Mutating a minibinder against 3-isopropylmalate dehydratase

The target is 3-isopropylmalate dehydratase, or a domain of it: MSKGAKTITGRVYVLGDNIDTDLIIPAQYLNLVPTIPAEYRKLGSYALRGLPSKFAPFVRRGKEKSDYPVIVAGRNFGCGSSREHAPIALGAAGVKAVVAESYARIFFRNAVATGELYPVEVGARICEKVKTGDEVEIDLSGNKMKLVSSGKSFDLKPIGAVAPVVEAGGLFAYARSTGMIKKAKKAVKKAPAAKKSTAKKQQKCCCCCN

The starting minibinder is: DEEEIIKRLIEEIISLLKKYAPNYEDYTKEEIERLKKLLYEKIKENNEYAIDFIKVVKKLGEDINIYVLEKMVLEDYN

Here is the predicted structure of the unmutated complex.
Amino acid sequence: MSKGAKTITGRVYVLGDNIDTDLIIPAQYLNLVPTIPAEYRKLGSYALRGLPSKFAPFVRRGKEKSDYPVIVAGRNFGCGSSREHAPIALGAAGVKAVVAESYARIFFRNAVATGELYPVEVGARICEKVKTGDEVEIDLSGNKMKLVSSGKSFDLKPIGAVAPVVEAGGLFAYARSTGMIKKAKKAVKKAPAAKKSTAKKQQKCCCCCN
Amino acid sequence: DEEEIIKRLIEEIISLLKKYAPNYEDYTKEEIERLKKLLYEKIKENNEYAIDFIKVVKKLGEDINIYVLEKMVLEDYN
Repeated sequence: MSKGAKTITGRVYVLGDNIDTDLIIPAQYLNLVPTIPAEYRKLGSYALRGLPSKFAPFVRRGKEKSDYPVIVAGRNFGCGSSREHAPIALGAAGVKAVVAESYARIFFRNAVATGELYPVEVGARICEKVKTGDEVEIDLSGNKMKLVSSGKSFDLKPIGAVAPVVEAGGLFAYARSTGMIKKAKKAVKKAPAAKKSTAKKQQKCCCCCN
Repeated sequence: DEEEIIKRLIEEIISLLKKYAPNYEDYTKEEIERLKKLLYEKIKENNEYAIDFIKVVKKLGEDINIYVLEKMVLEDYN
């Protein structure tokens, strides 16, 4: 039974320092359009395809999702190019959180703005204390990552105001849900008002699937 | 005429994206043209959508990027 607290569970994929955006999504795939559903899924299938062959495949051959919803990394995750495709490819592959010592600023902002994943910061060098395949539980409200096998816990830096933005599905969805901008669709006849959702109820035209 | 009004509204939105998006210089010509085409189709349906798009870009400021804006155009005003 799920709780309201944000808890992320799953196996980790462990990386080191300076994982640049070309490793995360090779430049040849930047022509894929993330807002086209089939191309979004294709971006997911290529997540971390730039890694050297010594790494186990992040996304298995023939799949569009990774078995690893959590990435653990060192310093400067997402460095290099400022393209949105990097956090998008990871999110499309099913990554829910990255736990890294630090992030390139543009990567962090893009991950939050698109809502693709939680970019979590950790003060300790945990990429040398866990292994790819380890099962973890991340408690975002308690700021802990627990290694299931041993029960060992690692302190995470508080994610703060980023959490509700990612939870909403990105900055636009967050702004809409908090009333900063008008609700979806042209059913609104007047100036937008915060937290007015009556038009949505009136717009449930169940025959639209025709 | 209506076509010229729509073009001006689109150029205003693109100008604001350029002003606010920190990585604007990394966008390809193809990406910008795709956004313009999406905006055209939506604003042609109702010119007032441009006002909403302008408001969003201004409110989000430096947190805006091309794909957040595209998602808004495609999902909220379909």

All structures and binding changes here are computational predictions, not experimental observations.

Is the binder with N65Y predicted to bind less well than the reference, meaning the best design so far? Yes, far less well. N65 lies in a binder loop and rests against target E84. With tyrosine there, no reliable complex emerges, perhaps because the ring is too bulky for the space. The starting design remains the reference.

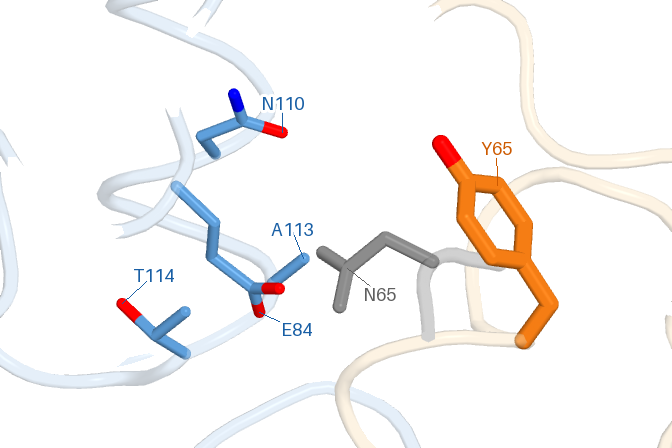
N65Y near target E84, N110, A113 and T114, with the old side chain gray, the new one orange and target residues blue. The close-ups each come from a single predicted structure, whose polar contacts are dashed; some don't hold up in repeat predictions, and the text doesn't count them.

Is the variant with E62F and L74R predicted to bind less or more avidly than the reference? More avidly. Binder loop residue 62 gives up a salt bridge and a backbone hydrogen bond to target R109, which the phenylalanine only grazes. In the binder's fourth helix, R74 keeps leucine's contact with target T35 and adds a hydrogen bond. That bond may help, but the trial cannot separate the mutations. Both carry forward.

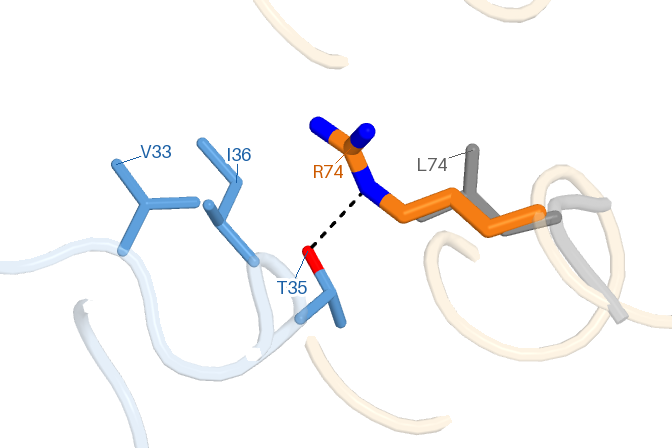
L74R beside target V33, T35 and I36.

Which way does predicted binding move with D26P and E75L? Sharply downward, with no dependable pose. Binder loop residue D26 hydrogen-bonds to target S82 and the R83 backbone, while E75, in the fourth helix, only brushes target F172. Proline lacks a polar side chain and constrains the backbone, making it the likelier culprit, though E75L may contribute. Neither is kept.

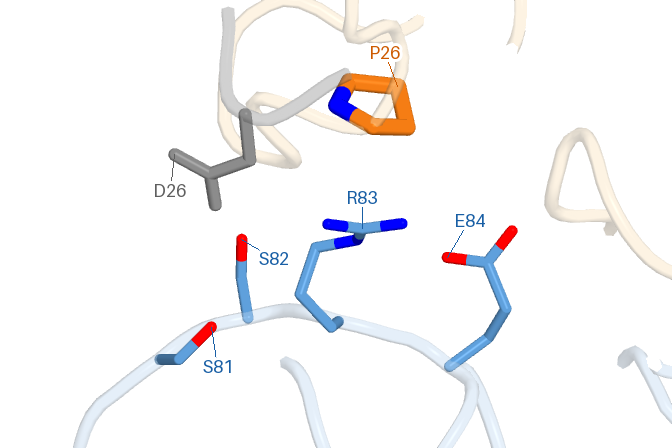
D26P beside target S81, S82, R83 and E84.

Do Y49R and R74L damage binding in the model? They don't; predicted binding improves greatly. Restoring binder L74 removes the hydrogen bond to target T35 but preserves the packing. In the third helix, Y49 has no lasting target contact, and its replacement sits near target R176, a like charge. Neither change explains the gain locally. The binder shifts, however, bringing its D52 against target I181, V56 against L171 and P22 against R109, which may matter more. This variant becomes the reference.

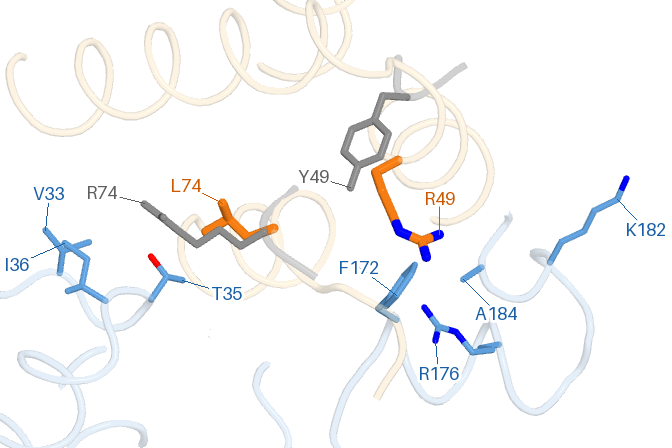
R74L and Y49R, with target T35, F172, R176, K182 and A184.

If I64L and Y77W were the only differences from the reference, would predicted binding stay the same? No, it would fall steeply. Binder loop residue 64 moves from skimming target L171 to packing against F172, while residue 77, near the binder's end, loses its contact with target A184. The binder repositions and loses contacts with target A175, M180 and I181, which probably outweighs the new packing. Both mutations are dropped.

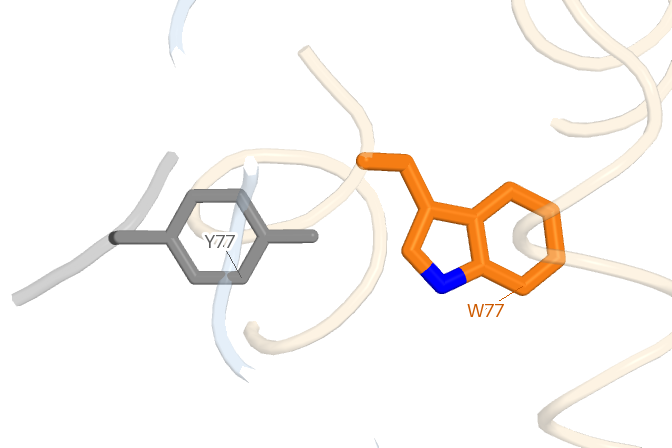
Y77W, with no target residue close enough to show.

Is the Y77F variant expected to bind less well than the reference? Yes, much less well. Binder Y77 rests on target A184, whereas phenylalanine only brushes A184 and I181. The pose changes, and binder V56 leaves target L171 and A175. Only a hydroxyl is removed, and it has no evident hydrogen bond to the target, so the local contacts hardly explain so large a loss. Y77 stays.

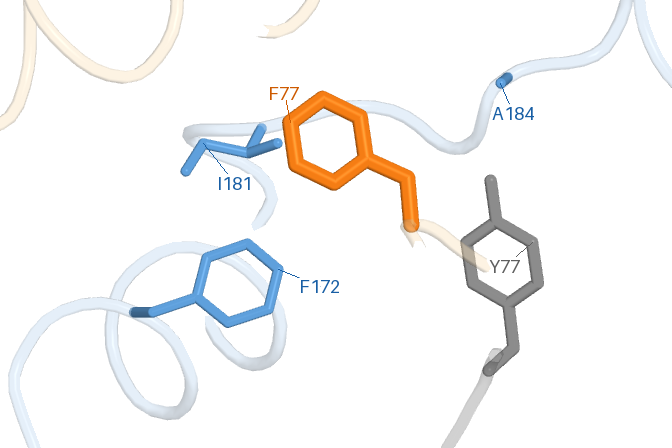
Y77F near target F172, I181 and A184.

Do Y67I and L74G make the modelled binding less or more avid? Far less avid. Binder Y67, in the fourth helix, packs against target P34, T35, I88, T114 and E116, hydrogen-bonding to E116 and, through a backbone group, E84. Isoleucine touches only P34, E84 and I88 and makes neither bond. Glycine at 74 abandons target T35 and may also loosen the helix. Either could account for the loss, and both are discarded.

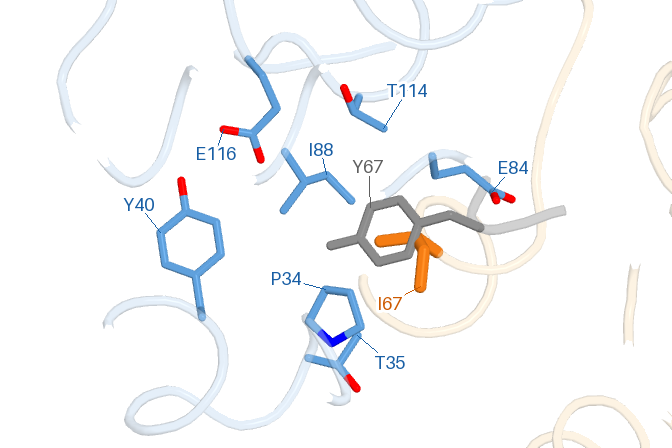
Y67I among target P34, T35, E84, I88, T114 and E116.

In which direction does D76L move predicted binding? Steeply downward. Binder D76, late in the fourth helix, scarcely touches target C208, while leucine packs against target F172 and I181. That looks like a good hydrophobic match, but the binder shifts, separating its D52 from target I181, V56 from L171 and P22 from R109. The new contacts seem to come at the expense of more useful ones, and D76 is retained.

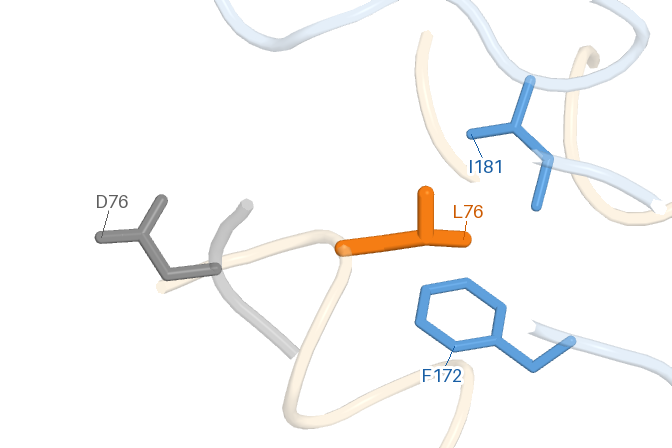
D76L beside target F172 and I181.

Are R34I and D63Q predicted to harm binding? They are, severely, and the variant cannot be placed reliably on the target. Binder R34, in the second helix, lies against target V33, and loop residue D63 forms a salt bridge with target R109. Neutral glutamine cannot supply that charge pairing, and branched isoleucine lacks arginine's reach. The blame cannot be divided, and the reference stands.

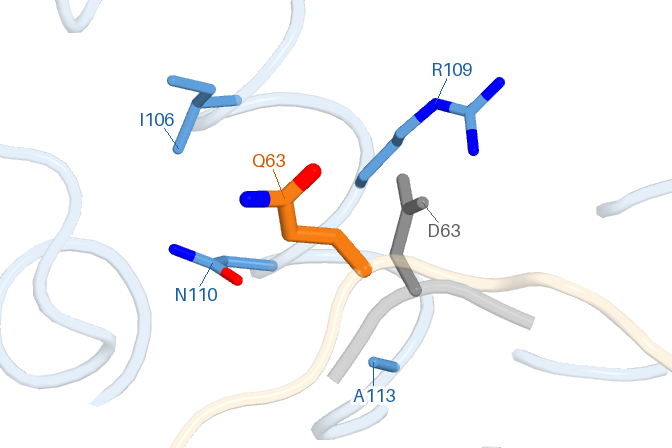
D63Q near target I106, R109, N110 and A113.

With only Y27E and Y67W changed, would computed binding hold steady? No, it would drop greatly, leaving no trustworthy pose. Binder loop residue Y27 packs against and hydrogen-bonds to target E84, so glutamate there would bring like charges together. Tryptophan at 67 is larger than tyrosine and lacks the hydroxyl suited to target E116. Both are plausible causes, and both tyrosines stay.

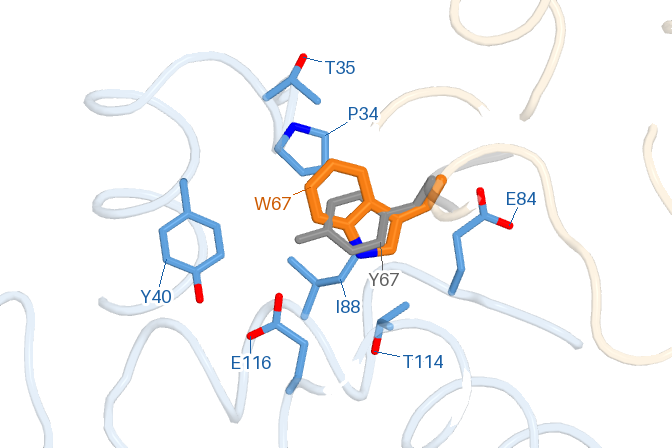
Y67W among target P34, T35, E84, I88, T114 and E116.

Does the variant with M72I and Y77E bind less well than the reference in the prediction? Yes, less well. In the binder's fourth helix, isoleucine at 72 rests on target F172 as methionine does, but E77 loses tyrosine's contact with target A184. As the pose moves, binder V56 parts from target L171 and M180, and L60 from Y174. This thinner hydrophobic packing may explain the decline. Neither mutation is kept.

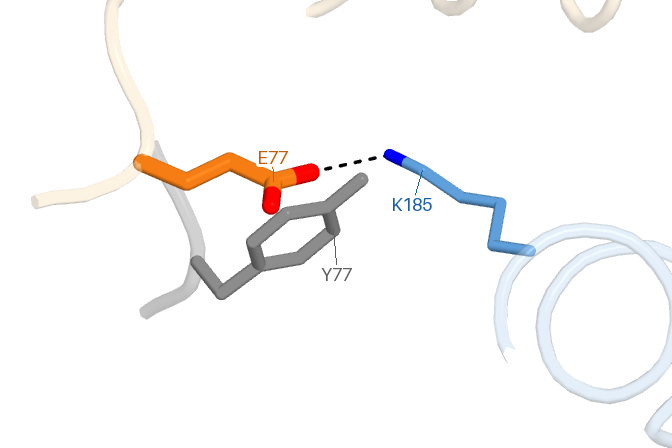
Y77E near target K185.

Is the D26R variant expected to bind less or more avidly than the reference? Less avidly. Binder D26 hydrogen-bonds to target S82, whereas arginine loses that bond and lies against target R83, another positive side chain. Together with the earlier proline variant, this suggests that the position suits a short hydrogen-bond acceptor. D26 remains.

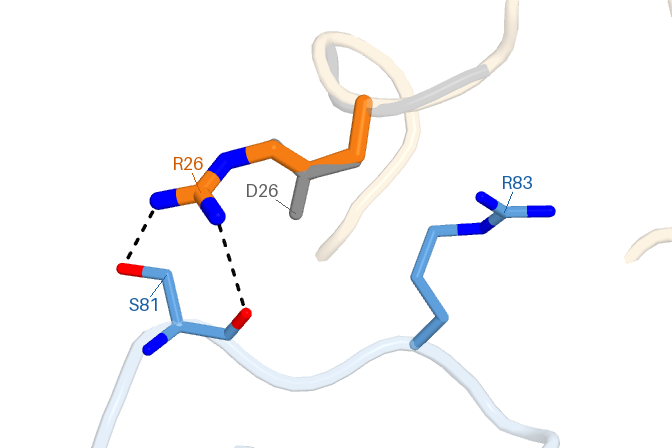
D26R beside target S81 and R83.

Where does predicted binding go with R49H and E75Q? Far downward. Histidine removes the like-charge pairing of binder R49 with target R176 but finds no stable contact of its own. Binder residue 75 makes none as either glutamate or glutamine. Binder P22 loses its packing against target I106, but the contacts at the mutated sites do not explain the result. The reference is unchanged.

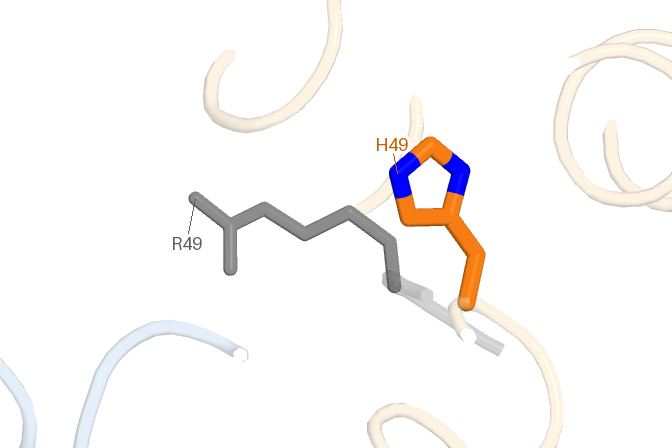
R49H, with no target residue close enough to show.

Does N23S damage modelled binding? It does, badly. Binder loop residue N23 packs against target S82 and hydrogen-bonds to both the S82 backbone and E84. Serine bonds to the backbone and side chain of S82 but loses E84, and the binder slips from contacts with target L171, A175 and I181. Asparagine's longer amide appears to span this target loop in a way serine cannot, and it is retained.

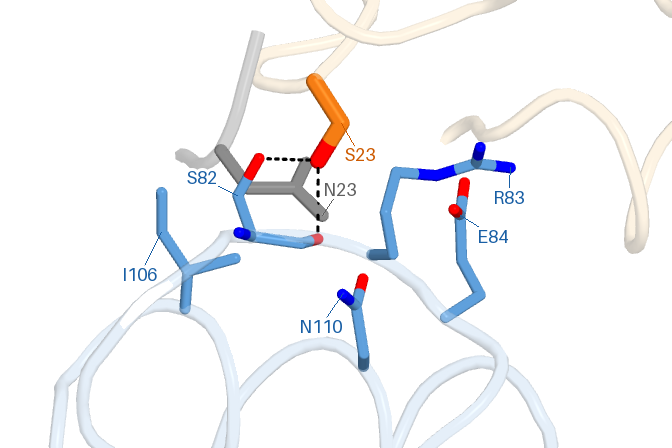
N23S near target S82, R83, E84, I106 and N110.

If the variant differed only by E48Q and D63S, would predicted binding be unchanged? No, it would decrease. Residue 48, in the binder's third helix, makes no persistent target contact in either form. Serine at 63 trades the salt bridge with target R109 for packing against L171, and in the altered pose binder D26 loses its bond to target S82. The missing salt bridge is the likelier cause, though this pair does not isolate it. Both mutations are set aside.

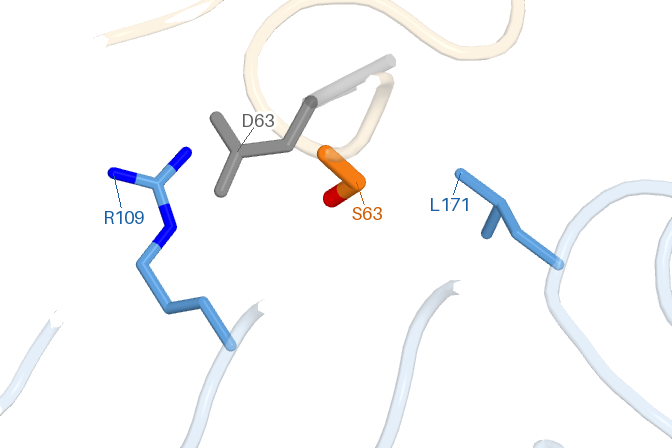
D63S near target R109 and L171.

Is the I43G variant predicted to bind less well than the reference? No, it binds better in the model. Residue 43 sits in a binder loop and makes no stable target contact before or after. The pose changes, though: binder R49 now hydrogen-bonds to the backbone of target K182 and lies along K183, and binder Y27 meets target R83, while some other contacts lapse. Glycine's flexibility may permit this adjustment. The variant becomes the reference.

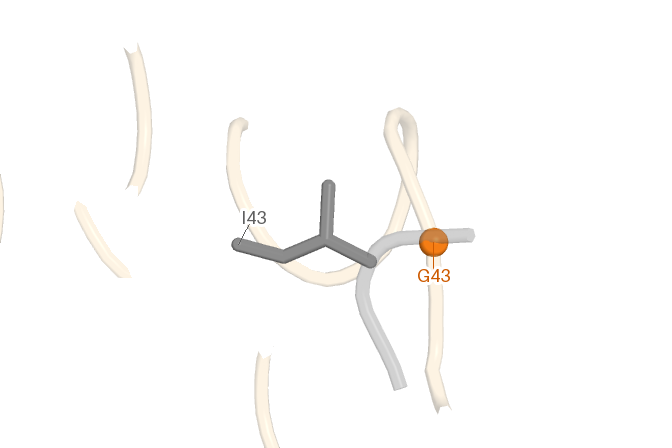
I43G, with no target residue close enough to show.

Does D63N give less or more avid binding in the prediction? Far less avid. Asparagine is about the size of aspartate but neutral, so binder residue 63 exchanges its salt bridge with target R109 for a hydrogen bond. The binder also moves, and its R49 leaves target K182, K183 and A184. Every replacement tried at 63 removes the charge and fares worse, and this single mutation is the clearest sign that the charge matters. D63 stays.

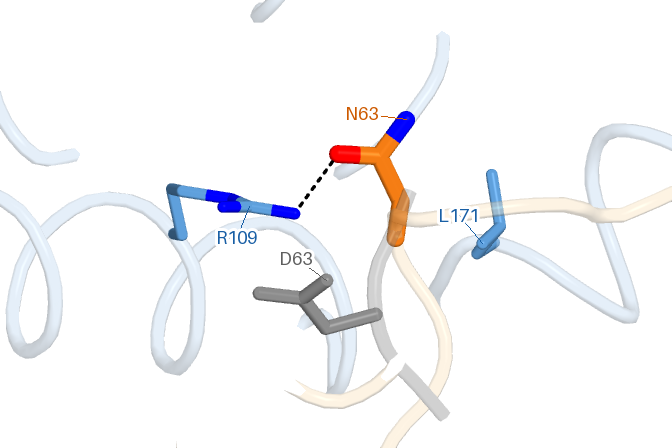
D63N near target R109 and L171.

Which way does Y77N move expected binding? Downward. Binder Y77 now only grazes target A184, K186 and K189, and asparagine only grazes K185. In the shifted pose, binder R49 loses target K183, F53 loses L171 and Y27 loses R83. Every variant at 77 disturbs the pose, so tyrosine may help position the binder, although its slight contacts do not show how. It is kept.

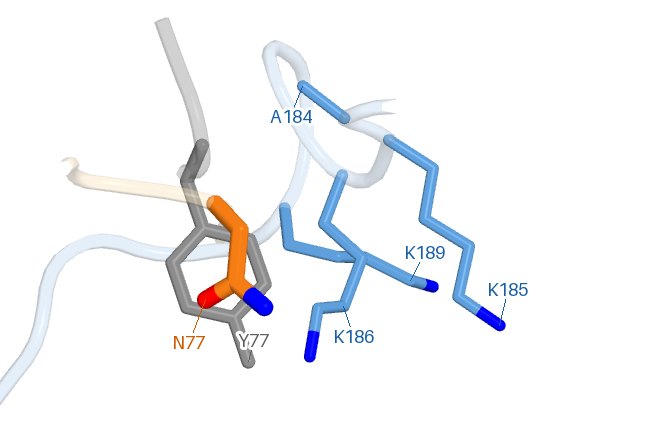
Y77N near target A184, K185, K186 and K189.

The best design carries I43G, Y49R and E62F and is predicted to bind far better than the start: DEEEIIKRLIEEIISLLKKYAPNYEDYTKEEIERLKKLLYEKGKENNERAIDFIKVVKKLGFDINIYVLEKMVLEDYN

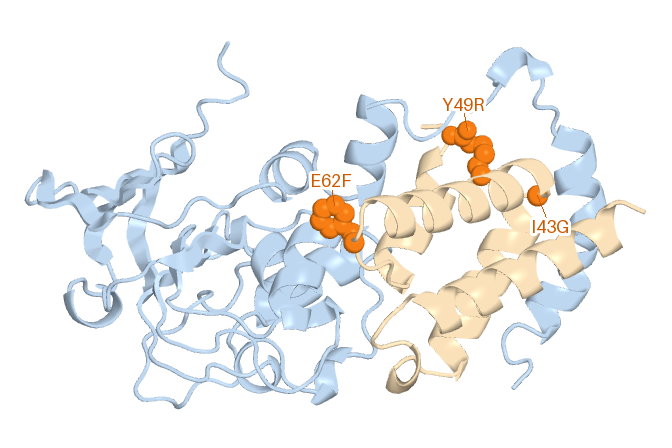
The whole final complex, with the target pale blue, the binder pale orange and side chains that differ from the start as orange spheres.

For this target, the predictions favor polar anchors beside a broad hydrophobic contact. At the target's S82 to E84 stretch, they favor an amide at binder position 23, a short acid at 26 and tyrosine at 27, with E31 pairing with target R83. Target R109 calls for a negative charge at 63, and position 65 suits compact asparagine rather than tyrosine. Binder Y67 and L74 fit against the target's P34 and T35 region, although Y67 is only ever replaced alongside another mutation.

The hydrophobic contact comes from binder F53, V56, V57, L60 and M72, which cover target L171, F172, Y174, A175, M180 and I181. In the final model, binder F62 also nestles among target V112, V162, V165 and L171, and binder R49 reaches the backbone of target K182, though neither is tested alone. Glycine at 43 and tyrosine at 77 are favored, apparently through their effects on the pose. The predictions argue against neutralizing D63, shortening N23, placing a positive charge at 26, or adding hydrophobic contacts, as at 76, that pull the binder away from those it already makes.